The target was the IPT/TIG domain of human Plexin-D1.

Target sequence: PEIHAIEPLSGPLDGGTLLTIRGRNLGRRLSDVAHGVWIGGVACEPLPDRYTVSEEIVCVTGPAPGPLSGVVTVNASKEGKSRDRFSYV

Starting minibinder sequence: SLSPESRRYTRYIERIIGRAAEANSRTAQRLLQVIERVVRQHPGLFNAAFLRRAIRRVRRILRGLDPKRDAAAVRAARRLIRALRRALRRAS

This is the structural model for those sequences.
């Protein structure tokens, strides 16, 4: 997977932000990313729908234990990482 | 008093339930499925009082859904209620 963009670039520590991840080869269904979408070490829970048709994932950011700025990782058959960081503030 | 992790996840689930309550049927379905996944991934993390409140809130969402038009969201709500009840039995 290749990650080209993430939006937004920040969100609250408690999580619950709908994070859009755009790119290529992101998977076609939830099972393709079952090992997860991560912001640093914090899980971002993918919405189970056709948004994972290889080019876009929407996930719900999980709660962070404190402020952090993390690279977004999509872990399908191979790992993809974002260029931008998502900041928990 | 709850552990820091338990408090974080409690606030998180409450926030997502709130989003689901205000969302259209498709988004509500997806959010309820996320909550179910999180509850299953963190067995024992939630106390009985929270779980009873969460069940009440999801039932309120379920009552507002049309079984014909919102079938997928209805199924998601019912699955989540079952997962919350299972967790409540463990906490009791």
């Amino acid at each position: 997977p290749e990650i080209h963009a993430i939006e937004p670039l920040s969100g609250p520590l408690d999580g619950g932000t709908l994070l859009t991840i755009r790119g290529r080869n992101l998977g076609r269904r939830l099972s393709d990313v079952a090992h997860g979408v991560w912001i640093g070490g914090v899980a971002c829970e993918p919405l189970p729908d056709r948004y994972t048709v290889s080019e876009e994932i929407v996930c719900v950011t999980g709660p962070a234990p404190g402020p952090l700025s993390g690279v977004v990782t999509v872990n399908a058959s191979k790992e993809g990482k974002s260029r931008d960081r998502f900041s928990y503030v | 008093s709850l552990s820091p992790e338990s408090r974080r996840y409690t606030r998180y689930i409450e926030r997502i339930i709130g989003r689901a309550a205000e969302a259209n049927s498709r988004t509500a379905q997806r959010l309820l499925q996320v909550i179910e996944r999180v509850v299953r991934q963190h067995p024992g993390l939630f106390n009985a009082a929270f779980l009873r409140r969460a069940i009440r809130r999801v039932r309120r969402i379920l009552r507002g859904l049309d079984p014909k038009r919102d079938a997928a969201a209805v199924r998601a709500a019912r699955r989540l209620i079952r997962a919350l009840r299972r967790a409540l039995r463990r906490a009791s």

All structures and outcomes described here were predicted, and none was measured.

The first design changed binder Arg11 to Leu and Ile16 to Met, both in helix 1. In the starting parent, Arg11 formed a salt bridge with target Asp14, and Ile16 lay against target Val60. The design ranked level with the parent, which was retained. Leu11 made no lasting contact, and Met16 only grazed target Gly16 and Val60. The salt bridge appeared dispensable, perhaps because binder Arg15 also engaged Asp14.

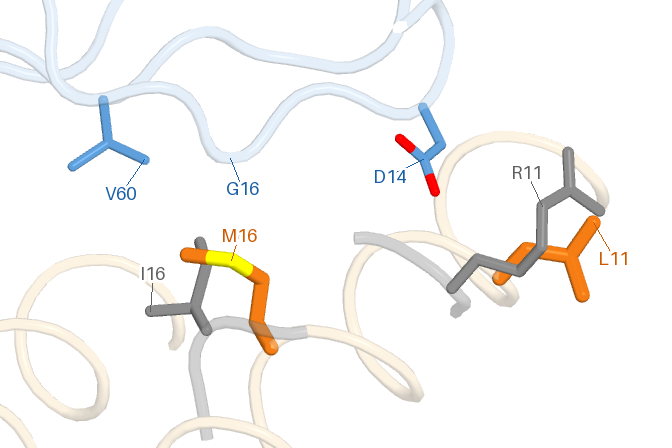
Arg11 to Leu and Ile16 to Met are shown with old side chains in gray, new ones in orange, and target Asp14, Gly16 and Val60 in blue. Only one of the repeated predictions is pictured each time, with dashes for its possible hydrogen bonds; the text counts only contacts that most of the models share.

Binder Tyr12 to Phe altered a helix 1 ring that covered target Gly15, Gly16 and Val60 through Pro63 and hydrogen-bonded to the backbone of Val60 and Thr61. Predicted binding was essentially unchanged, and Tyr12 stayed. Phenylalanine kept most of the packing without the hydrogen bonds, suggesting that the ring mattered more than its hydroxyl.

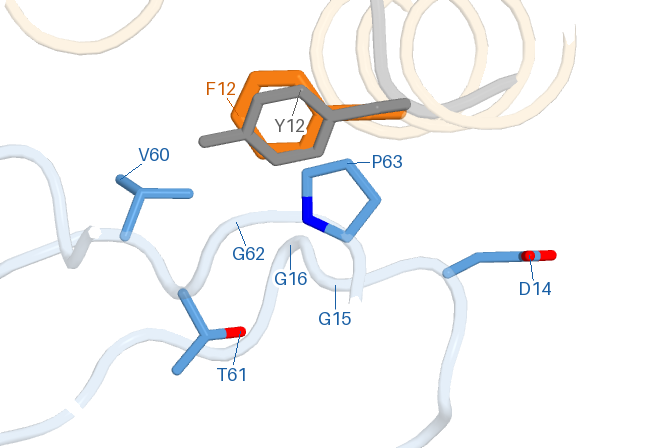
Tyr12 to Phe is shown with target Asp14 through Gly16 and Val60 through Pro63.

Tyr12 to Val placed a short, branched side chain at the same site over the target glycines and Pro63. This design ranked lower than the parent. Its placement on the target was uncertain, but valine was probably too small to cover backbone that a ring could lie flat against.

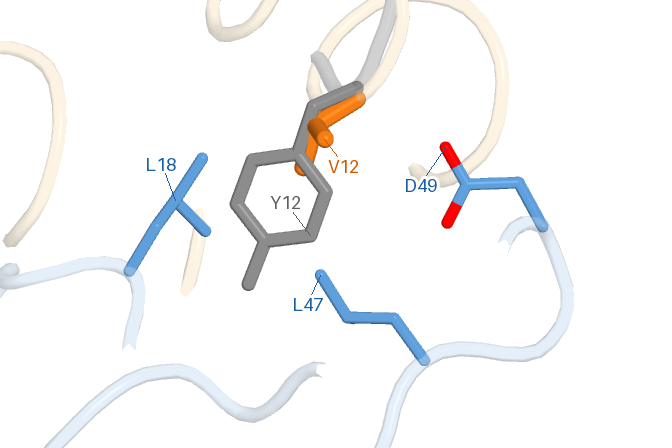
Tyr12 to Val is shown with the parent superimposed on the new pose, beside target Leu18, Leu47 and Asp49.

Tyr12 to Trp, at that same patch, was combined with Gln33 to Trp in binder helix 2, where the glutamine touched target Pro48. The pair came out about even with the parent and was not kept. Trp12 contacted target Gly15, Gly62 and Pro63 and bonded to the Thr61 backbone, while Trp33 reached target Leu30 and Pro48. Both large rings seemed to fit, although opposing effects could have cancelled.

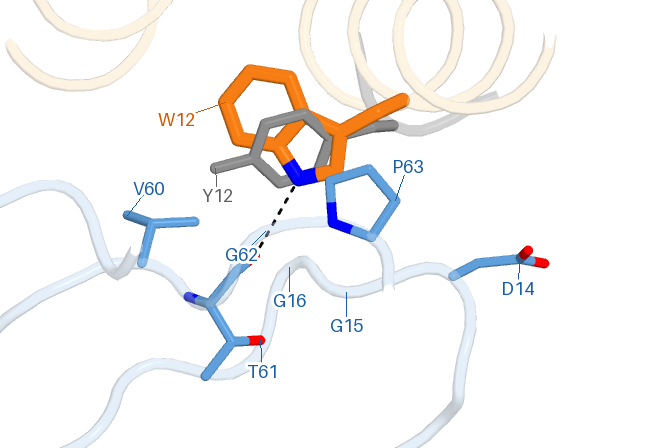
Tyr12 to Trp is shown with target Asp14 through Gly16 and Val60 through Pro63.

Binder Arg8 to Ile replaced a helix 1 residue that rested on target Pro63 and Pro65. The modelled interaction became much weaker. No reliable binding arrangement emerged; isoleucine may have lacked the reach and flexibility to lie along this proline-containing loop.

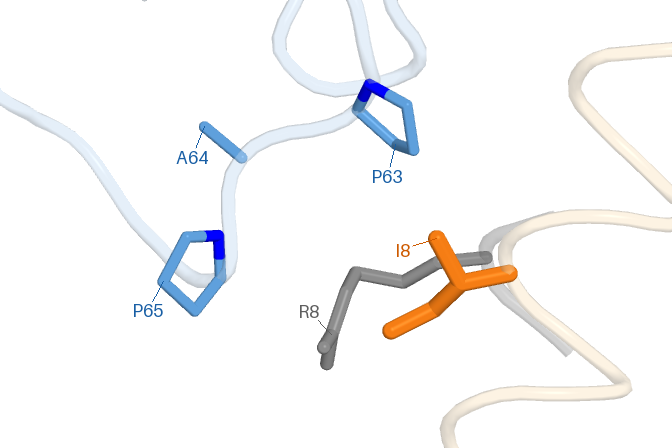
Arg8 to Ile is shown with target Pro63, Ala64 and Pro65.

In binder helix 2, Arg30 to Phe changed a residue that contacted target Leu47 and Pro48 and hydrogen-bonded to the Pro48 backbone. The design was inferior by the score. Its contacts could not be assigned with confidence, though a rigid ring unable to donate that bond may have suited the loop poorly.

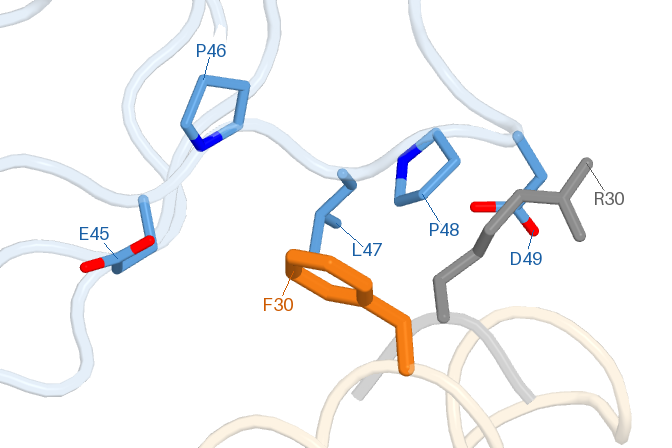
Arg30 to Phe is shown with target Glu45 through Asp49.

Binder Arg8 to Phe and Tyr9 to Phe were made together. Both original residues touched target Pro63, and Arg8 also touched Pro65. This design came out far behind in the prediction and had no well-defined pose. The isoleucine result made loss of Arg8 a plausible cause, but a contribution from position 9 could not be excluded.

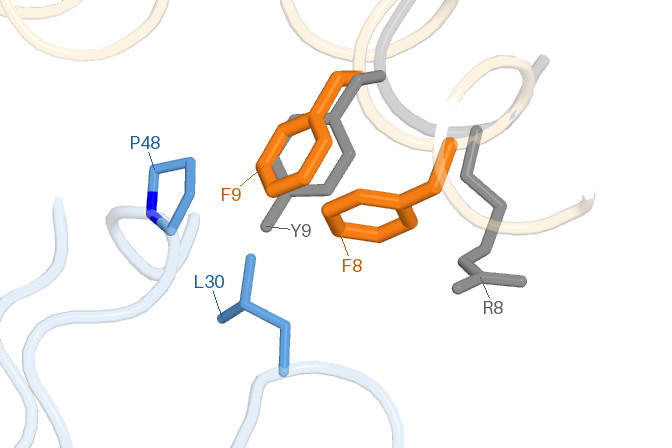
Arg8 to Phe and Tyr9 to Phe are shown with the parent superimposed on the new pose, beside target Leu30 and Pro48.

Binder Gln33 to Arg put a positive charge where glutamine had met target Pro48. Predicted binding was weaker. The complex was too uncertain for contacts to explain this; repulsion from binder Arg30 and Arg37, on neighboring helical turns, was one possibility.

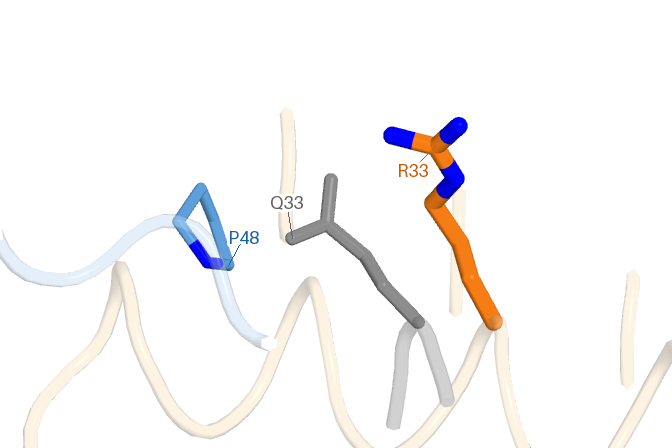
Gln33 to Arg is shown with target Pro48.

Binder Tyr12 to His exchanged the ring over target Gly15, Gly16 and Pro63 for a smaller, more polar one. The design ranked far lower and could not be placed reliably. Taken with the phenylalanine and tryptophan designs, this suggested that the patch favored a broad, mostly nonpolar ring.

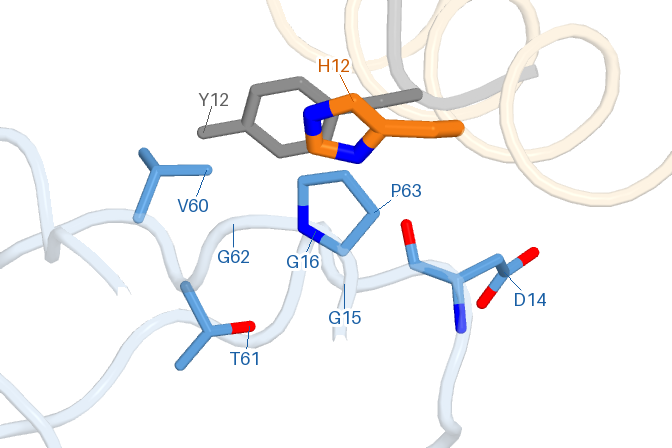
Tyr12 to His is shown with target Asp14 through Gly16 and Val60 through Pro63.

Binder Arg19 to Thr shortened a helix 1 side chain that hydrogen-bonded to the backbone of target Gly16. The design ranked higher and became the parent. Thr19 had no persistent target contact, while binder Arg8 gained one with target Leu13. The local contacts did not explain the gain, although removing a long, charged side chain may have let the helix settle differently.

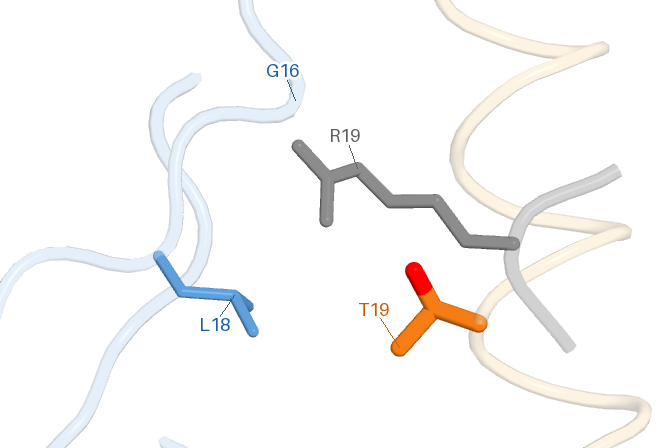
Arg19 to Thr is shown with target Gly16 and Leu18.

Binder Arg30 to Val was made in this new parent, where the arginine bonded to the backbone of target Pro46. The modelled interaction weakened. Val30 sat against target Leu47 and Pro48, and helix 1 gained some contacts, but binder Arg8 lost those with target Leu13, Asp14 and Ala64. The cost may have come from this distant rearrangement as well as the missing bond.

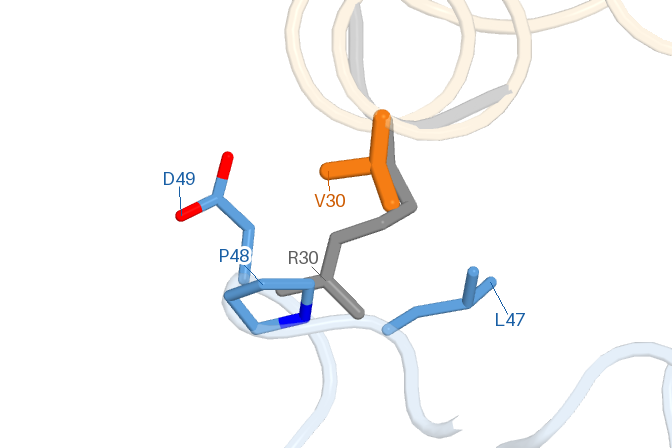
Arg30 to Val is shown with the parent superimposed on the new pose, beside target Leu47, Pro48 and Asp49.

Binder Tyr12 to Ser replaced the ring that now lay on target Gly15, Gly62 and Pro63. Predicted binding was much weaker, with no dependable pose. A hydroxyl on a short side chain apparently could not stand in for the aromatic surface.

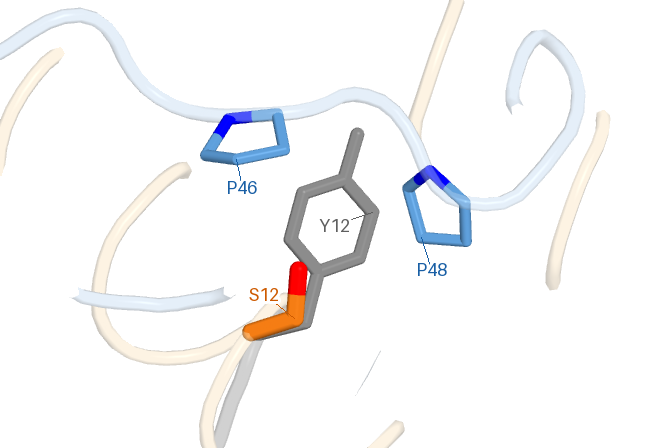
Tyr12 to Ser is shown with the parent superimposed on the new pose, beside target Pro46 and Pro48.

Binder Tyr12 to Phe, at that patch, was paired with Arg26 to Gln in helix 2, where the arginine leaned on target Pro48. The pair came out behind the parent. Phe12 covered target Asp14 through Gly16 and Pro63, and Gln26 hydrogen-bonded to target Asp49. However, binder Arg8 left target Leu13 and Asp14, and binder Arg15 lost its bond to the target Gly15 backbone. Those losses may have outweighed the gains, but neither substitution could be blamed alone.

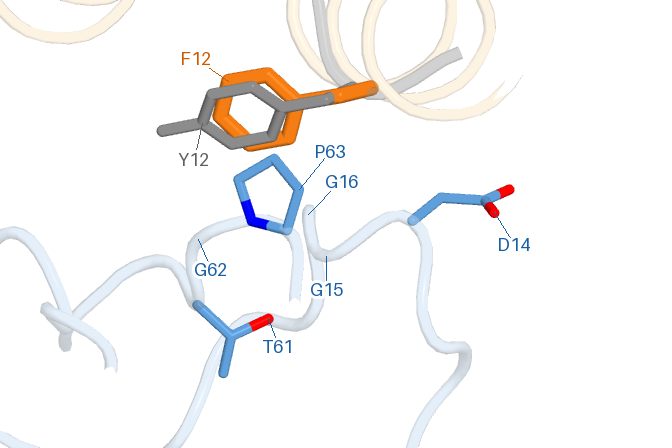
Tyr12 to Phe is shown with target Asp14 through Gly16 and Thr61 through Pro63.

The same Tyr12 to Phe substitution was also combined with binder Val34 to Asn, at a helix 2 position touching target Glu45. This design was far inferior by the score. Phe12 kept the ring contacts and Asn34 still met Glu45, while binder Arg8 again lost target Asp14 and binder Arg15 its backbone bond. Because Phe12 alone had been neutral in an earlier parent, the polar, less helix-favoring asparagine was the likelier cause, though it was not tested separately.

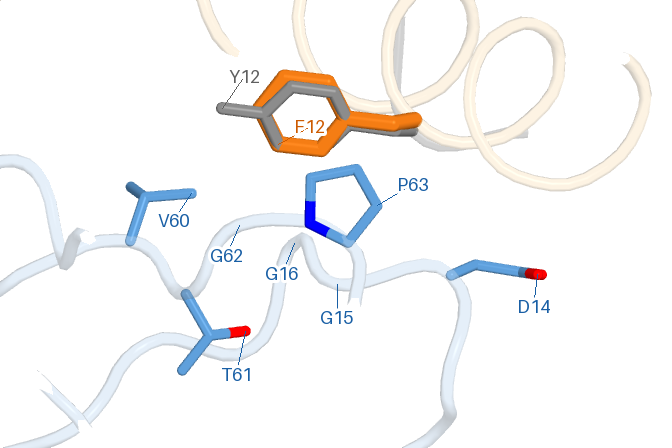
Tyr12 to Phe is shown with target Asp14 through Gly16 and Val60 through Pro63.

Binder Arg15 to Gln changed a helix 1 residue that formed a salt bridge with target Asp14, bonded to the Gly15 backbone and touched Gly16. The design ranked far below the parent. Its binding geometry was unresolved, but loss of positive charge near Asp14 was a reasonable explanation.

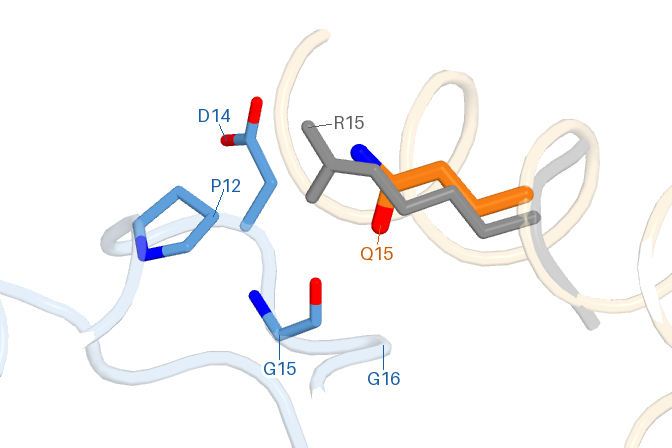
Arg15 to Gln is shown with target Pro12, Asp14, Gly15 and Gly16.

Binder Thr19 to Tyr enlarged a residue that had no stable partner on the target. The modelled interaction grew stronger, and this design became the parent. Tyr19 packed against target Gly16, Leu18 and Val60 and hydrogen-bonded to the Gly16 backbone. It probably helped by combining a backbone bond like that of the original arginine with nonpolar packing that neither arginine nor threonine had supplied.

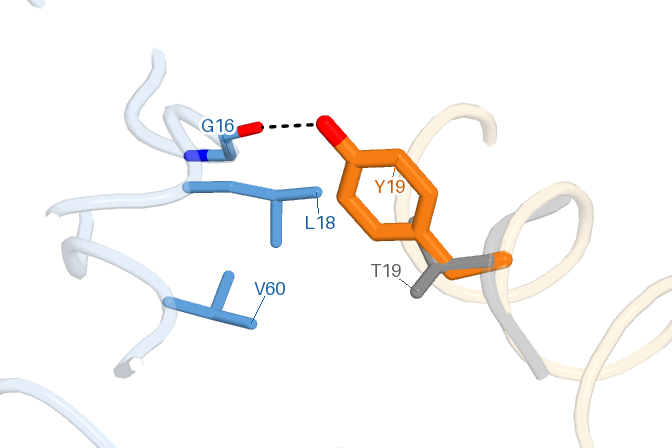
Thr19 to Tyr is shown with target Gly16, Leu18 and Val60.

Binder Arg15 to Lys and Arg30 to Val were then introduced together. In the Tyr19 parent, these arginines touched target Gly16 and Pro48, respectively. The design came out ahead in the prediction, and both substitutions were carried forward. Lys15 preserved the charge and the Gly16 contact, while Val30 met target Glu45 and Pro48. Valine had been unfavorable earlier, but here it displaced no backbone bond, which may have lowered its cost. The gain could equally have come from lysine.

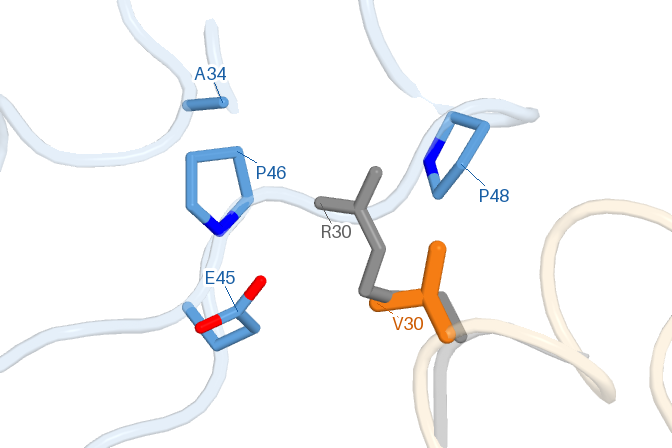
Arg30 to Val is shown with target Ala34, Glu45, Pro46 and Pro48.

Binder Thr27 to Arg altered a helix 2 residue that sat against target Leu47, Pro48 and Asp49 and hydrogen-bonded to both the backbone and side chain of Asp49. Predicted binding was far weaker, and no trustworthy pose was obtained. Although its charge complemented aspartate, arginine was probably too long to reproduce the close fit of threonine.

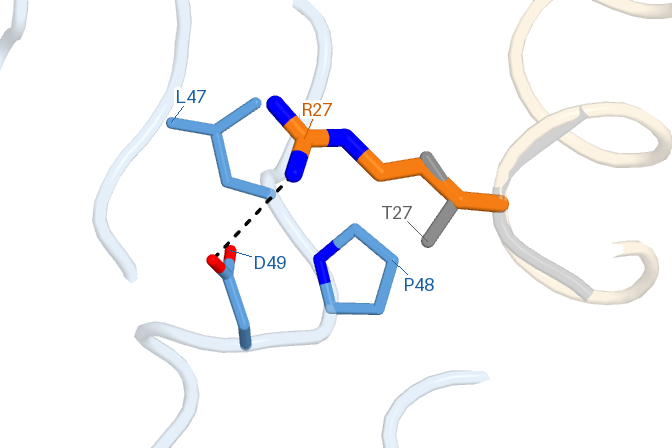
Thr27 to Arg is shown with the parent superimposed on the new pose, beside target Leu47, Pro48 and Asp49.

Binder Arg26 to Ser shortened a side chain that rested on target Pro48. The ranking hardly moved, and the parent was kept. Ser26 still touched Pro48, although binder Lys15 lost contact with target Gly16. Neither length nor charge seemed necessary at position 26 in this parent.

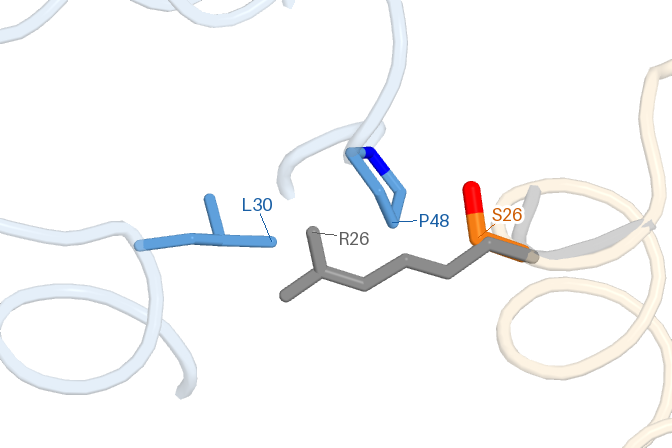
Arg26 to Ser is shown with target Leu30 and Pro48.

The best design overall differed from the start by Arg15 to Lys, Arg19 to Tyr and Arg30 to Val. It ranked far higher than the starting design, and its interface was predicted with confidence.

Final sequence: SLSPESRRYTRYIEKIIGYAAEANSRTAQVLLQVIERVVRQHPGLFNAAFLRRAIRRVRRILRGLDPKRDAAAVRAARRLIRALRRALRRAS

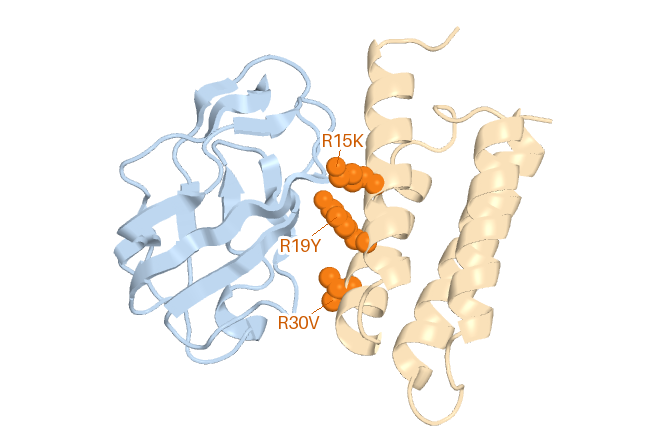
The final complex is shown with the target in pale blue, the binder in pale orange and the side chains that differ from the start as orange spheres.

The predictions favored a binder whose first helix covered the target loops around Gly15 and Pro63. This face was best served by arginine at position 8, a broad aromatic ring at 12, a positive residue at 15, and a tyrosine at 19 that reached target Leu18 and Val60 while bonding to the Gly16 backbone. On the second helix, which met target Glu45 through Asp49, they favored a small hydrogen-bonding threonine at 27 and probably a nonpolar residue at 34. Valine at 30 was favored only in the company of Lys15 and Tyr19, and binder positions 11, 16 and 26 appeared more tolerant. The predictions argued against replacing Arg8 with a hydrophobic residue, and against valine, serine or histidine at 12, glutamine at 15, phenylalanine at 30, and arginine at 27 or 33.